The target is the regulatory protein AsnC from the TACK group of archaea, possibly just one domain of it. The site consists of a helical stretch, rich in charged residues, and a neighbouring strand.

Target sequence: MATAYVLVNCELGSEEAVISELKSIEGVVEVRGTFGAYDILAKVESSQVEALRETITWKIRKIPKIRSTLTLMGIQGQE

The starting binder is a nanobody: QVQLVESGGGLVQAGGSLRLSCAASGITLINYDVGWYRQAPGKERELVAGILSGSSRAYYADSVKGRFTISRDNAKNTVYLQMNSLKPEDTAVYYCAAESELISGASYWGQGTQVTVSS

Predicted structure:
């Protein structure tokens, strides 16, 4: 199981809408609002790394109100 | 000086075909996630097809699956979108974009090429 953590900044006031869109994406298993340098944290899982990259690149990053993202790839066995 | 230049758009009858090209300079496209987007008047830009950096796997929006094919020619530093069985609803300005896998804010966009499909 491949895992990634995507940190998201969105347009001011769009946090609820972006969270809702993120939760609708297959493979996004957790979405949390955050306080700090980023507005939202999304945890993404897939059985294959390539599918994980496709979810992040084609489905998450293209949500209209997202300003920027930073992806942290999980290291299996470091937990 | 990064430049993406789209070409190949035009007017075509429904059922016809067009091949769009996105030629790059200043970056090497195999190192970027490359997507084709389209925007019709009064609508938001939508992702139509994409290809990940260093990969041969392609993504297609449901509305174009089976009709459109994205491909990459690394020797020419060019990405193509073959559009077959065109429909009037495919009418839009088509853009290519190259984006870093790690930081979405570092993206490059072409000027766009108009595709018009008459009924």
């Amino acid at each position: 199981m491949a895992t990634a953590y995507v940190l998201v900044n969105c347009e001011l006031g769009s946090e609820e809408a972006v969270i809702s869109e993120l939760k609708s994406i297959e493979g996004v298993v957790e979405v949390r609002g955050t306080f700090g340098a980023y507005d939202i944290l999304a945890k993404v899982e897939s059985s294959q790394v390539e599918a994980l990259r496709e979810t992040i690149t084609w489905k998450i990053r293209k949500i209209p109100k997202i300003r920027s993202t930073l992806t942290l790839m999980g290291i299996q066995g470091q937990e | 000086q990064v430049q993406l230049v789209e070409s190949g758009g035009g007017l075509v009858q429904a059922g016809g075909s067009l091949r769009l090209s996105c030629a790059a300079s200043g970056i090497t496209l195999i190192n970027y996630d490359v997507g084709w987007y389209r925007q019709a008047p009064g609508k938001e830009r939508e992702l139509v097809a994409g290809i990940l950096s260093g990969s041969s796997r392609a993504y297609y929006a449901d509305s174009v699956k089976g009709r459109f094919t994205i491909s990459r020619d690394n020797a020419k530093n060019t990405v193509y979108l073959q559009m077959n069985s065109l429909k009037p609803e495919d009418t839009a300005v088509y853009y290519c974009a190259a984006e870093s896998e790690l930081i979405s804010g570092a993206s490059y966009w072409g000027q766009g090429t108009q595709v018009t499909v008459s009924s």

All structures and outcomes here are computational predictions, and none has been measured experimentally. Residues are numbered sequentially along each chain, not by an antibody scheme. Each mutant is compared with the parent, meaning the best design so far.

## Mutant 1: position 52

Methionine in place of the binder's Leu52, in CDR2, is expected to make little difference. Neither version settles into a reliable pose, so there are no contacts to compare. The starting design remains the parent.

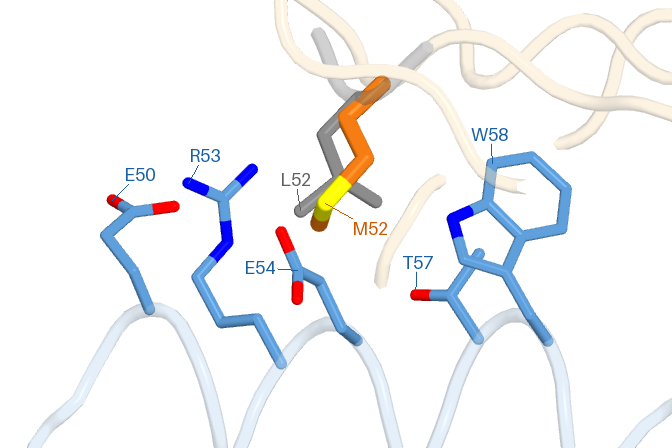
Methionine in place of Leu52 near target Glu54 and Trp58, with the old side chain gray, the new one orange and target residues blue. Only one of the repeated predictions is pictured each time, with dashes for its possible hydrogen bonds; the text goes by what most predictions agree on, which may be fewer bonds.

## Mutant 2: position 51

With valine in place of Ile51, also in CDR2, the prediction is essentially unchanged. This trims one carbon from a branched side chain and leaves the docking uncertain, so isoleucine stays.

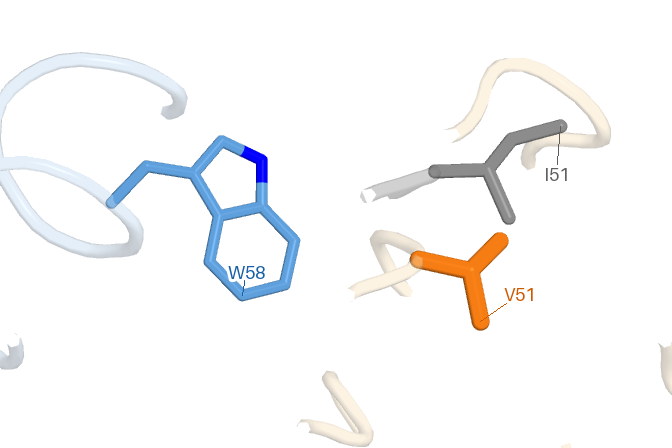
Valine in place of Ile51, with target Trp58.

## Mutant 3: position 57

Lysine in place of CDR2's Arg57 is expected to be neutral. The positive charge is preserved, but there is still no dependable pose, and the replacement is dropped.

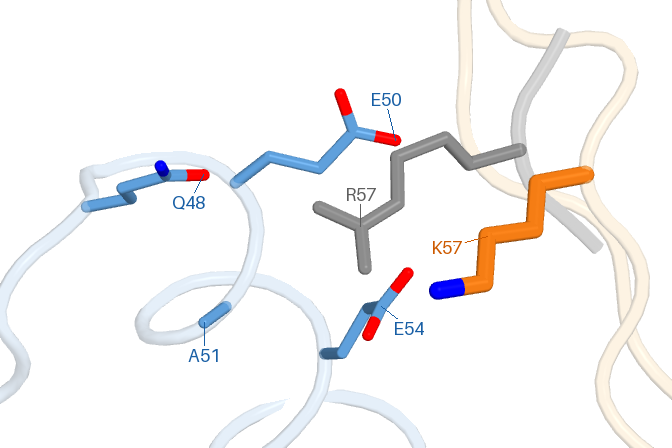
Lysine in place of Arg57, with target Glu50, Ala51 and Glu54.

## Mutant 4: position 33

Histidine in place of Asp33, in CDR1, is expected to help greatly. A defined pose appears, in which His33 hydrogen-bonds to target Thr57 and lies against both Thr57 and Trp58. A largely neutral ring probably suits this spot better than a carboxylate, which is costly to bury beside tryptophan. This becomes the parent.

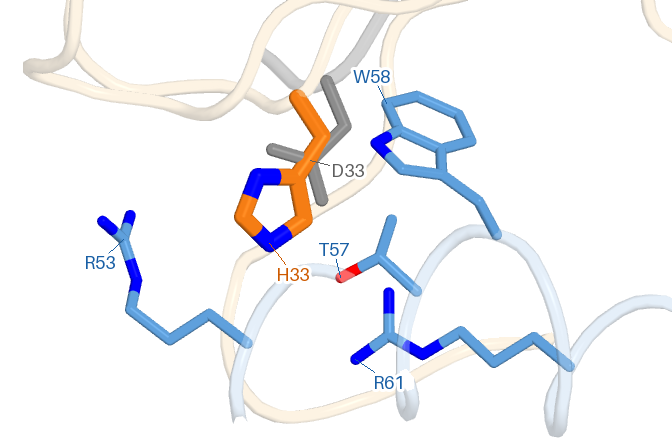
Histidine in place of Asp33, with target Thr57 and Trp58.

## Mutant 5: positions 53 and 102

Together, alanine in place of Ser53 (CDR2) and tyrosine in place of Leu102 (CDR3) are expected to help. Ala53 gives up serine's side-chain hydrogen bond to target Arg53 but keeps the backbone one. Tyr102 retains leucine's backbone pairing and packing with target Thr71, and also reaches Met73. The added surface may matter, though this mutant cannot separate the two effects. Both are carried forward.

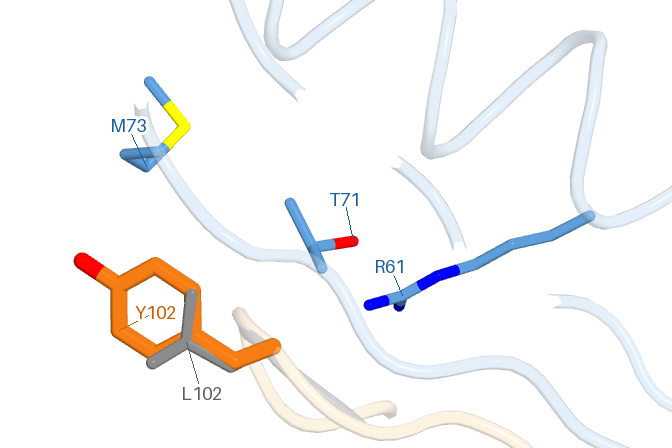
Tyrosine in place of Leu102, with target Thr71 and Met73.

## Mutant 6: position 100

Aspartate in place of Ser100, in CDR3, is also expected to help, and joins the parent. Either residue hydrogen-bonds to target Arg61 through its backbone. Elsewhere, binder Ser104 gains packing on target Thr69, while Leu52 loses contact with target Thr57 and Ile103 with target Leu70. The contacts offer no clear explanation, although a negative charge may suit the site's arginines and lysines.

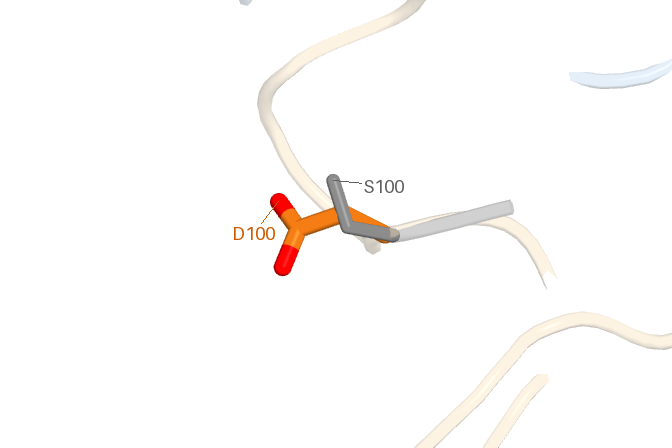
Aspartate in place of Ser100, with no target residue near enough to draw.

## Mutant 7: position 33

Serine in place of His33 is expected to hurt. It still touches target Trp58, but loses both the hydrogen bond and the packing with Thr57, presumably because it is too short. New contacts from binder Ser55 to target Glu50 and binder Glu101 to target Arg53 do not compensate, so histidine stays.

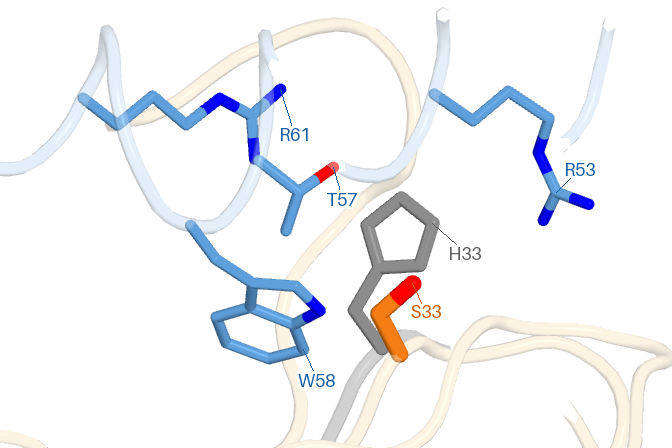
Serine in place of His33, with target Thr57 and Trp58.

## Mutant 8: position 33

For asparagine in place of His33, the expectation is no real change. The amide preserves histidine's contacts with target Thr57 and Trp58 and adds a hydrogen bond to Arg53, while a few other contacts shift. A ring therefore seems unnecessary, provided an uncharged polar group reaches Thr57. The parent keeps His33.

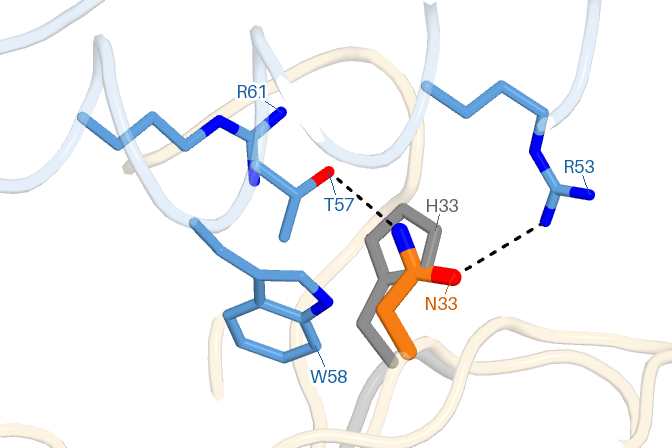
Asparagine in place of His33, with target Arg53, Thr57 and Trp58.

## Mutant 9: position 50

Putting serine in place of Gly50, in CDR2, is expected to hurt. Glycine only grazes target Trp58, whereas serine presses against it and forms a hydrogen bond. However, binder His33 loses Trp58, and framework Tyr37 loses its hydrogen bond and packing with target Lys62. Despite some new packing elsewhere, even this small side chain seems to crowd the tryptophan. Glycine is retained.

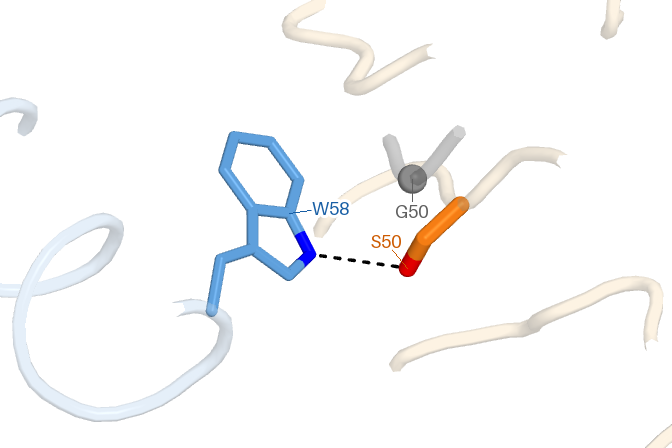
Serine in place of Gly50, with target Trp58.

## Mutant 10: position 105

Glutamate in place of Gly105, in CDR3, is expected to help. Glycine has no lasting contact, while glutamate rests against target Ser68. Binder Glu101 also gains packing on target Arg53, though Ser104 loses one hydrogen bond to target Thr69. Extra contact and a less flexible loop could both contribute. This is the new parent.

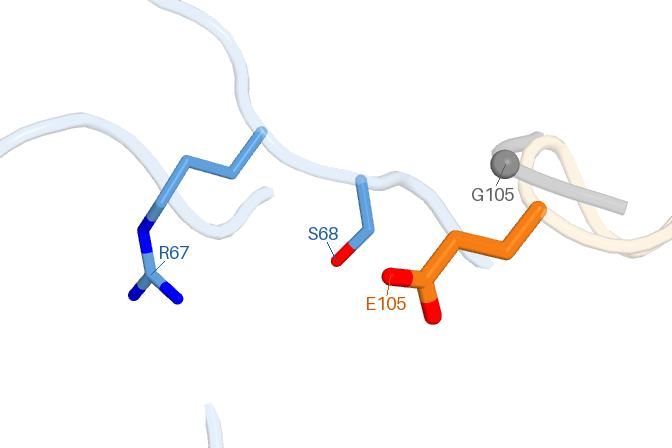
Glutamate in place of Gly105, with target Arg67 and Ser68.

## Mutant 11: position 99

The model expects methionine in place of Glu99, in CDR3, to hurt. It trades a salt bridge with target Lys62 for packing on Trp58. Binder Tyr37 also loses Lys62, and His33 loses Trp58. The charge pair probably helps hold this region in position, so Glu99 stays.

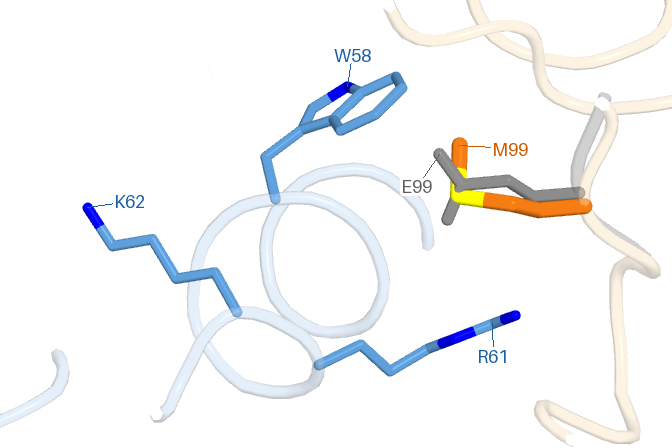
Methionine in place of Glu99, with target Trp58 and Lys62.

## Mutant 12: positions 103 and 105

Phenylalanine in place of Ile103, combined with glutamine in place of Glu105, is expected to hurt. Phe103 packs on target Leu70, which isoleucine only brushes, and Gln105 keeps the Ser68 contact. But binder Arg57, Tyr59 and Glu101 lose packing on the helix, at Ala51, Glu54 and Arg53 respectively. Either the added bulk or the lost charge could be responsible, and neither replacement is kept.

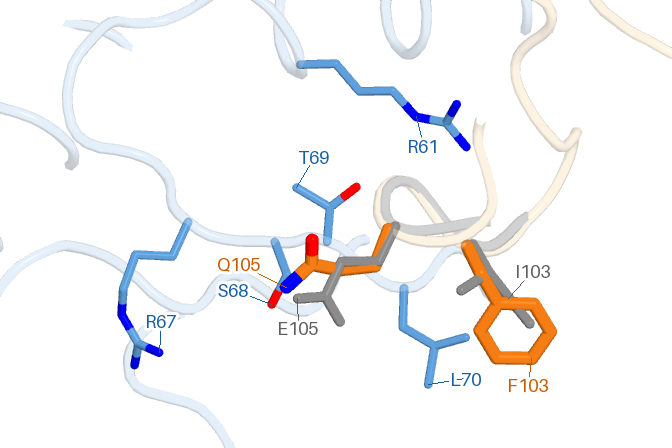
Phenylalanine in place of Ile103 and glutamine in place of Glu105, with target Ser68, Thr69 and Leu70.

## Mutant 13: position 100

Glutamate in place of Asp100 is expected to hurt. The backbone bond to target Arg61 survives, and binder Glu99 and Ser104 even gain bonds to target Arg61 and Thr69, while Glu101 loses its packing on target Arg53. These contacts leave the result unexplained. Charge alone cannot account for the preference, so aspartate, which stays, may shape the loop better.

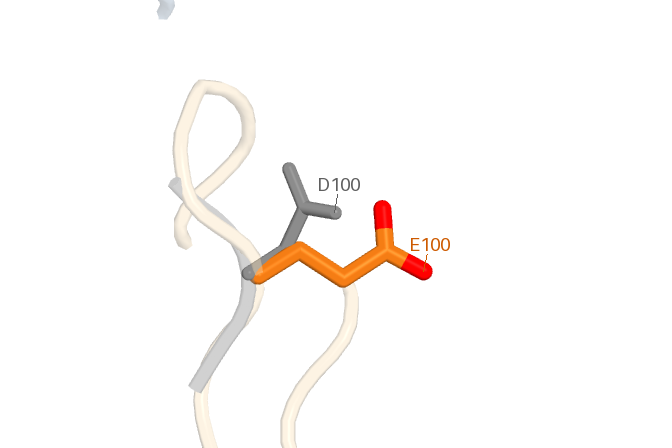
Glutamate in place of Asp100, with no target residue within drawing range.

## Mutant 14: position 102

With lysine in place of Tyr102, the expected effect is to hurt. Backbone pairing with target Thr71 persists, but the packing on Thr71 and Met73 disappears, as does binder Glu101's packing on target Arg53. A flexible, charged chain apparently covers this patch less well than a ring. Tyrosine remains.

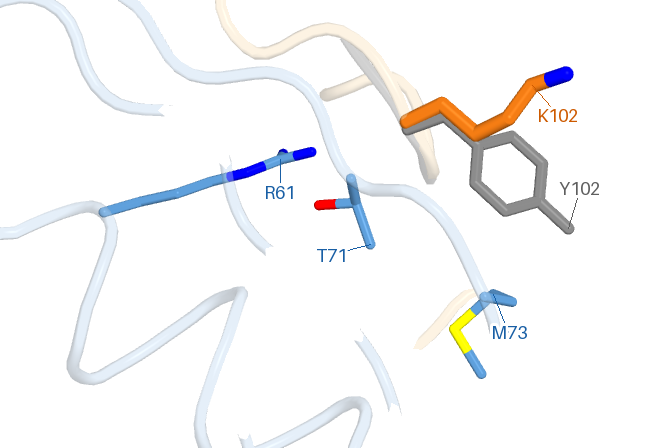
Lysine in place of Tyr102, with target Thr71 and Met73.

## Mutant 15: position 104

Isoleucine in place of Ser104, in CDR3, is expected to hurt badly. It keeps the backbone pairing with target Thr69 and the contact with Arg61, but cannot supply serine's hydroxyl bond to the Thr69 backbone, and its packing moves from Thr69 to Ser68. Binder Arg57 and Tyr59 also lose packing on the helix. The position probably needs something small and polar, and serine stays.

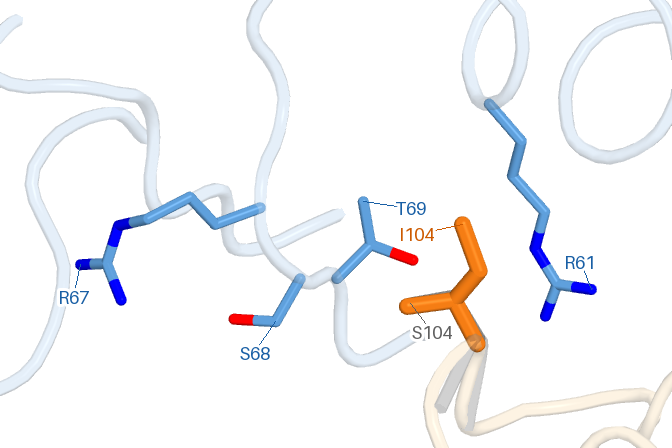
Isoleucine in place of Ser104, with target Arg61, Ser68 and Thr69.

## Mutant 16: position 59

Little change is expected from phenylalanine in place of Tyr59, in CDR2. Both rings lie against target Glu54 and Trp58, suggesting that the hydroxyl contributes little. The parent is unchanged.

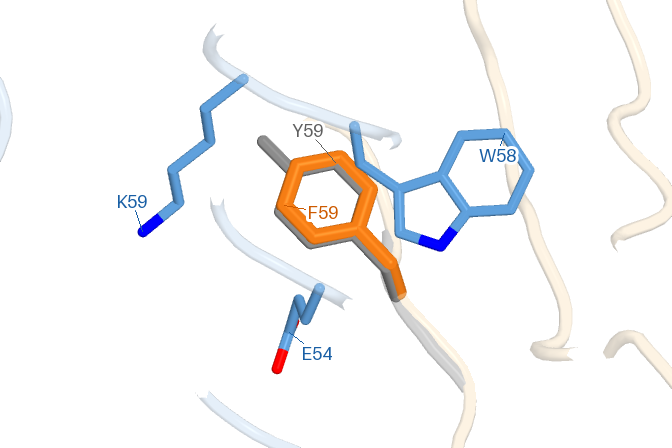
Phenylalanine in place of Tyr59, with target Glu54 and Trp58.

## Mutant 17: position 52

Glutamine in place of Leu52 is expected to hurt. Leucine packs on target Arg53, Glu54 and Trp58. Glutamine keeps only the Glu54 packing, adding hydrogen bonds to Glu50 and the Glu54 backbone, and binder Arg57 and Glu101 lose some helix contact. The polar bonds seem a poor trade for nonpolar contact, so leucine is kept.

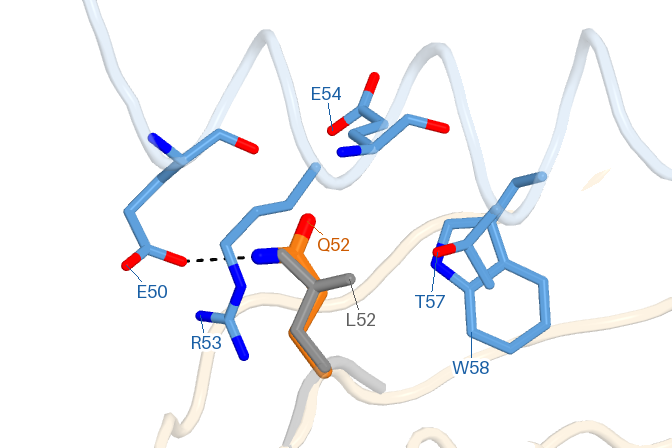
Glutamine in place of Leu52, with target Glu50, Arg53, Glu54 and Trp58.

## Mutant 18: position 52

Phenylalanine in place of Leu52 is expected to hurt severely. It touches the same target residues as leucine, but binder His33 loses its hydrogen bond to target Thr57, and Arg57 loses contact with target Ala51. Binder Glu99 and Ile103 gain contacts, yet the bigger ring probably disturbs the fit along the helix. It is not adopted.

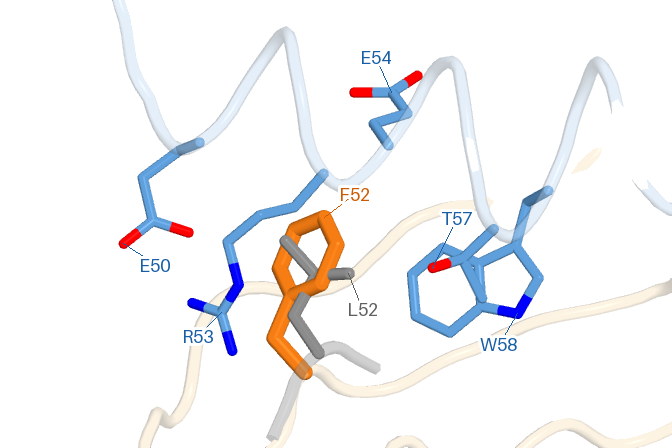
Phenylalanine in place of Leu52, with target Arg53, Glu54, Thr57 and Trp58.

## The overall best design

The best design is mutant 10, which carries His33, Ala53, Asp100, Tyr102 and Glu105. It is predicted to be far better than the start, with a confidently modelled interface.

Final sequence: QVQLVESGGGLVQAGGSLRLSCAASGITLINYHVGWYRQAPGKERELVAGILAGSSRAYYADSVKGRFTISRDNAKNTVYLQMNSLKPEDTAVYYCAAEDEYISEASYWGQGTQVTVSS

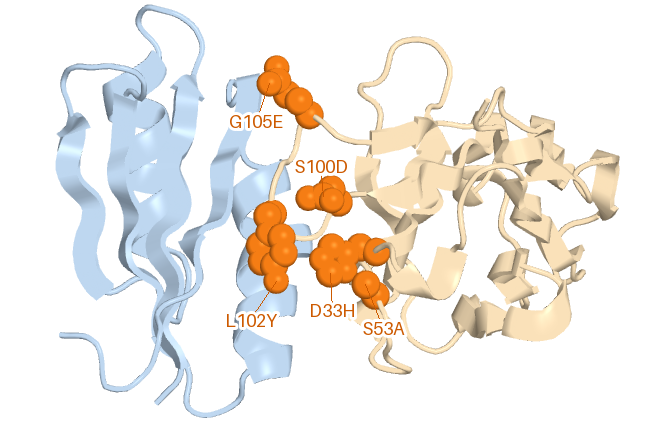
The final complex, with the target pale blue, the binder pale orange and side chains that differ from the start as orange spheres.

## What this target wants

On the helix, the predictions favor surrounding target Trp58 without crowding it. That means histidine or asparagine at binder position 33 to reach Thr57, glycine at 50, a medium-sized aliphatic residue such as leucine at 52, and an aromatic ring at 59. The modelled salt bridges join binder Glu99 to target Lys62, Glu101 to Arg53, and Arg57 to Glu54, with binder Tyr37 also holding Lys62.

Along the strand, the predictions favor CDR3 backbone pairing with target Thr69 and Thr71, supported by tyrosine at 102 and serine at 104. Aspartate at 100 and glutamate at 105 are also preferred, for less certain reasons.

They argue against aspartate or serine at 33, extra bulk at 50, 52 or 104, glutamine at 52, loss of the acid at 99, a longer acid at 100 and lysine at 102. A new contact at the replaced residue is often a poor bargain when it costs contacts elsewhere.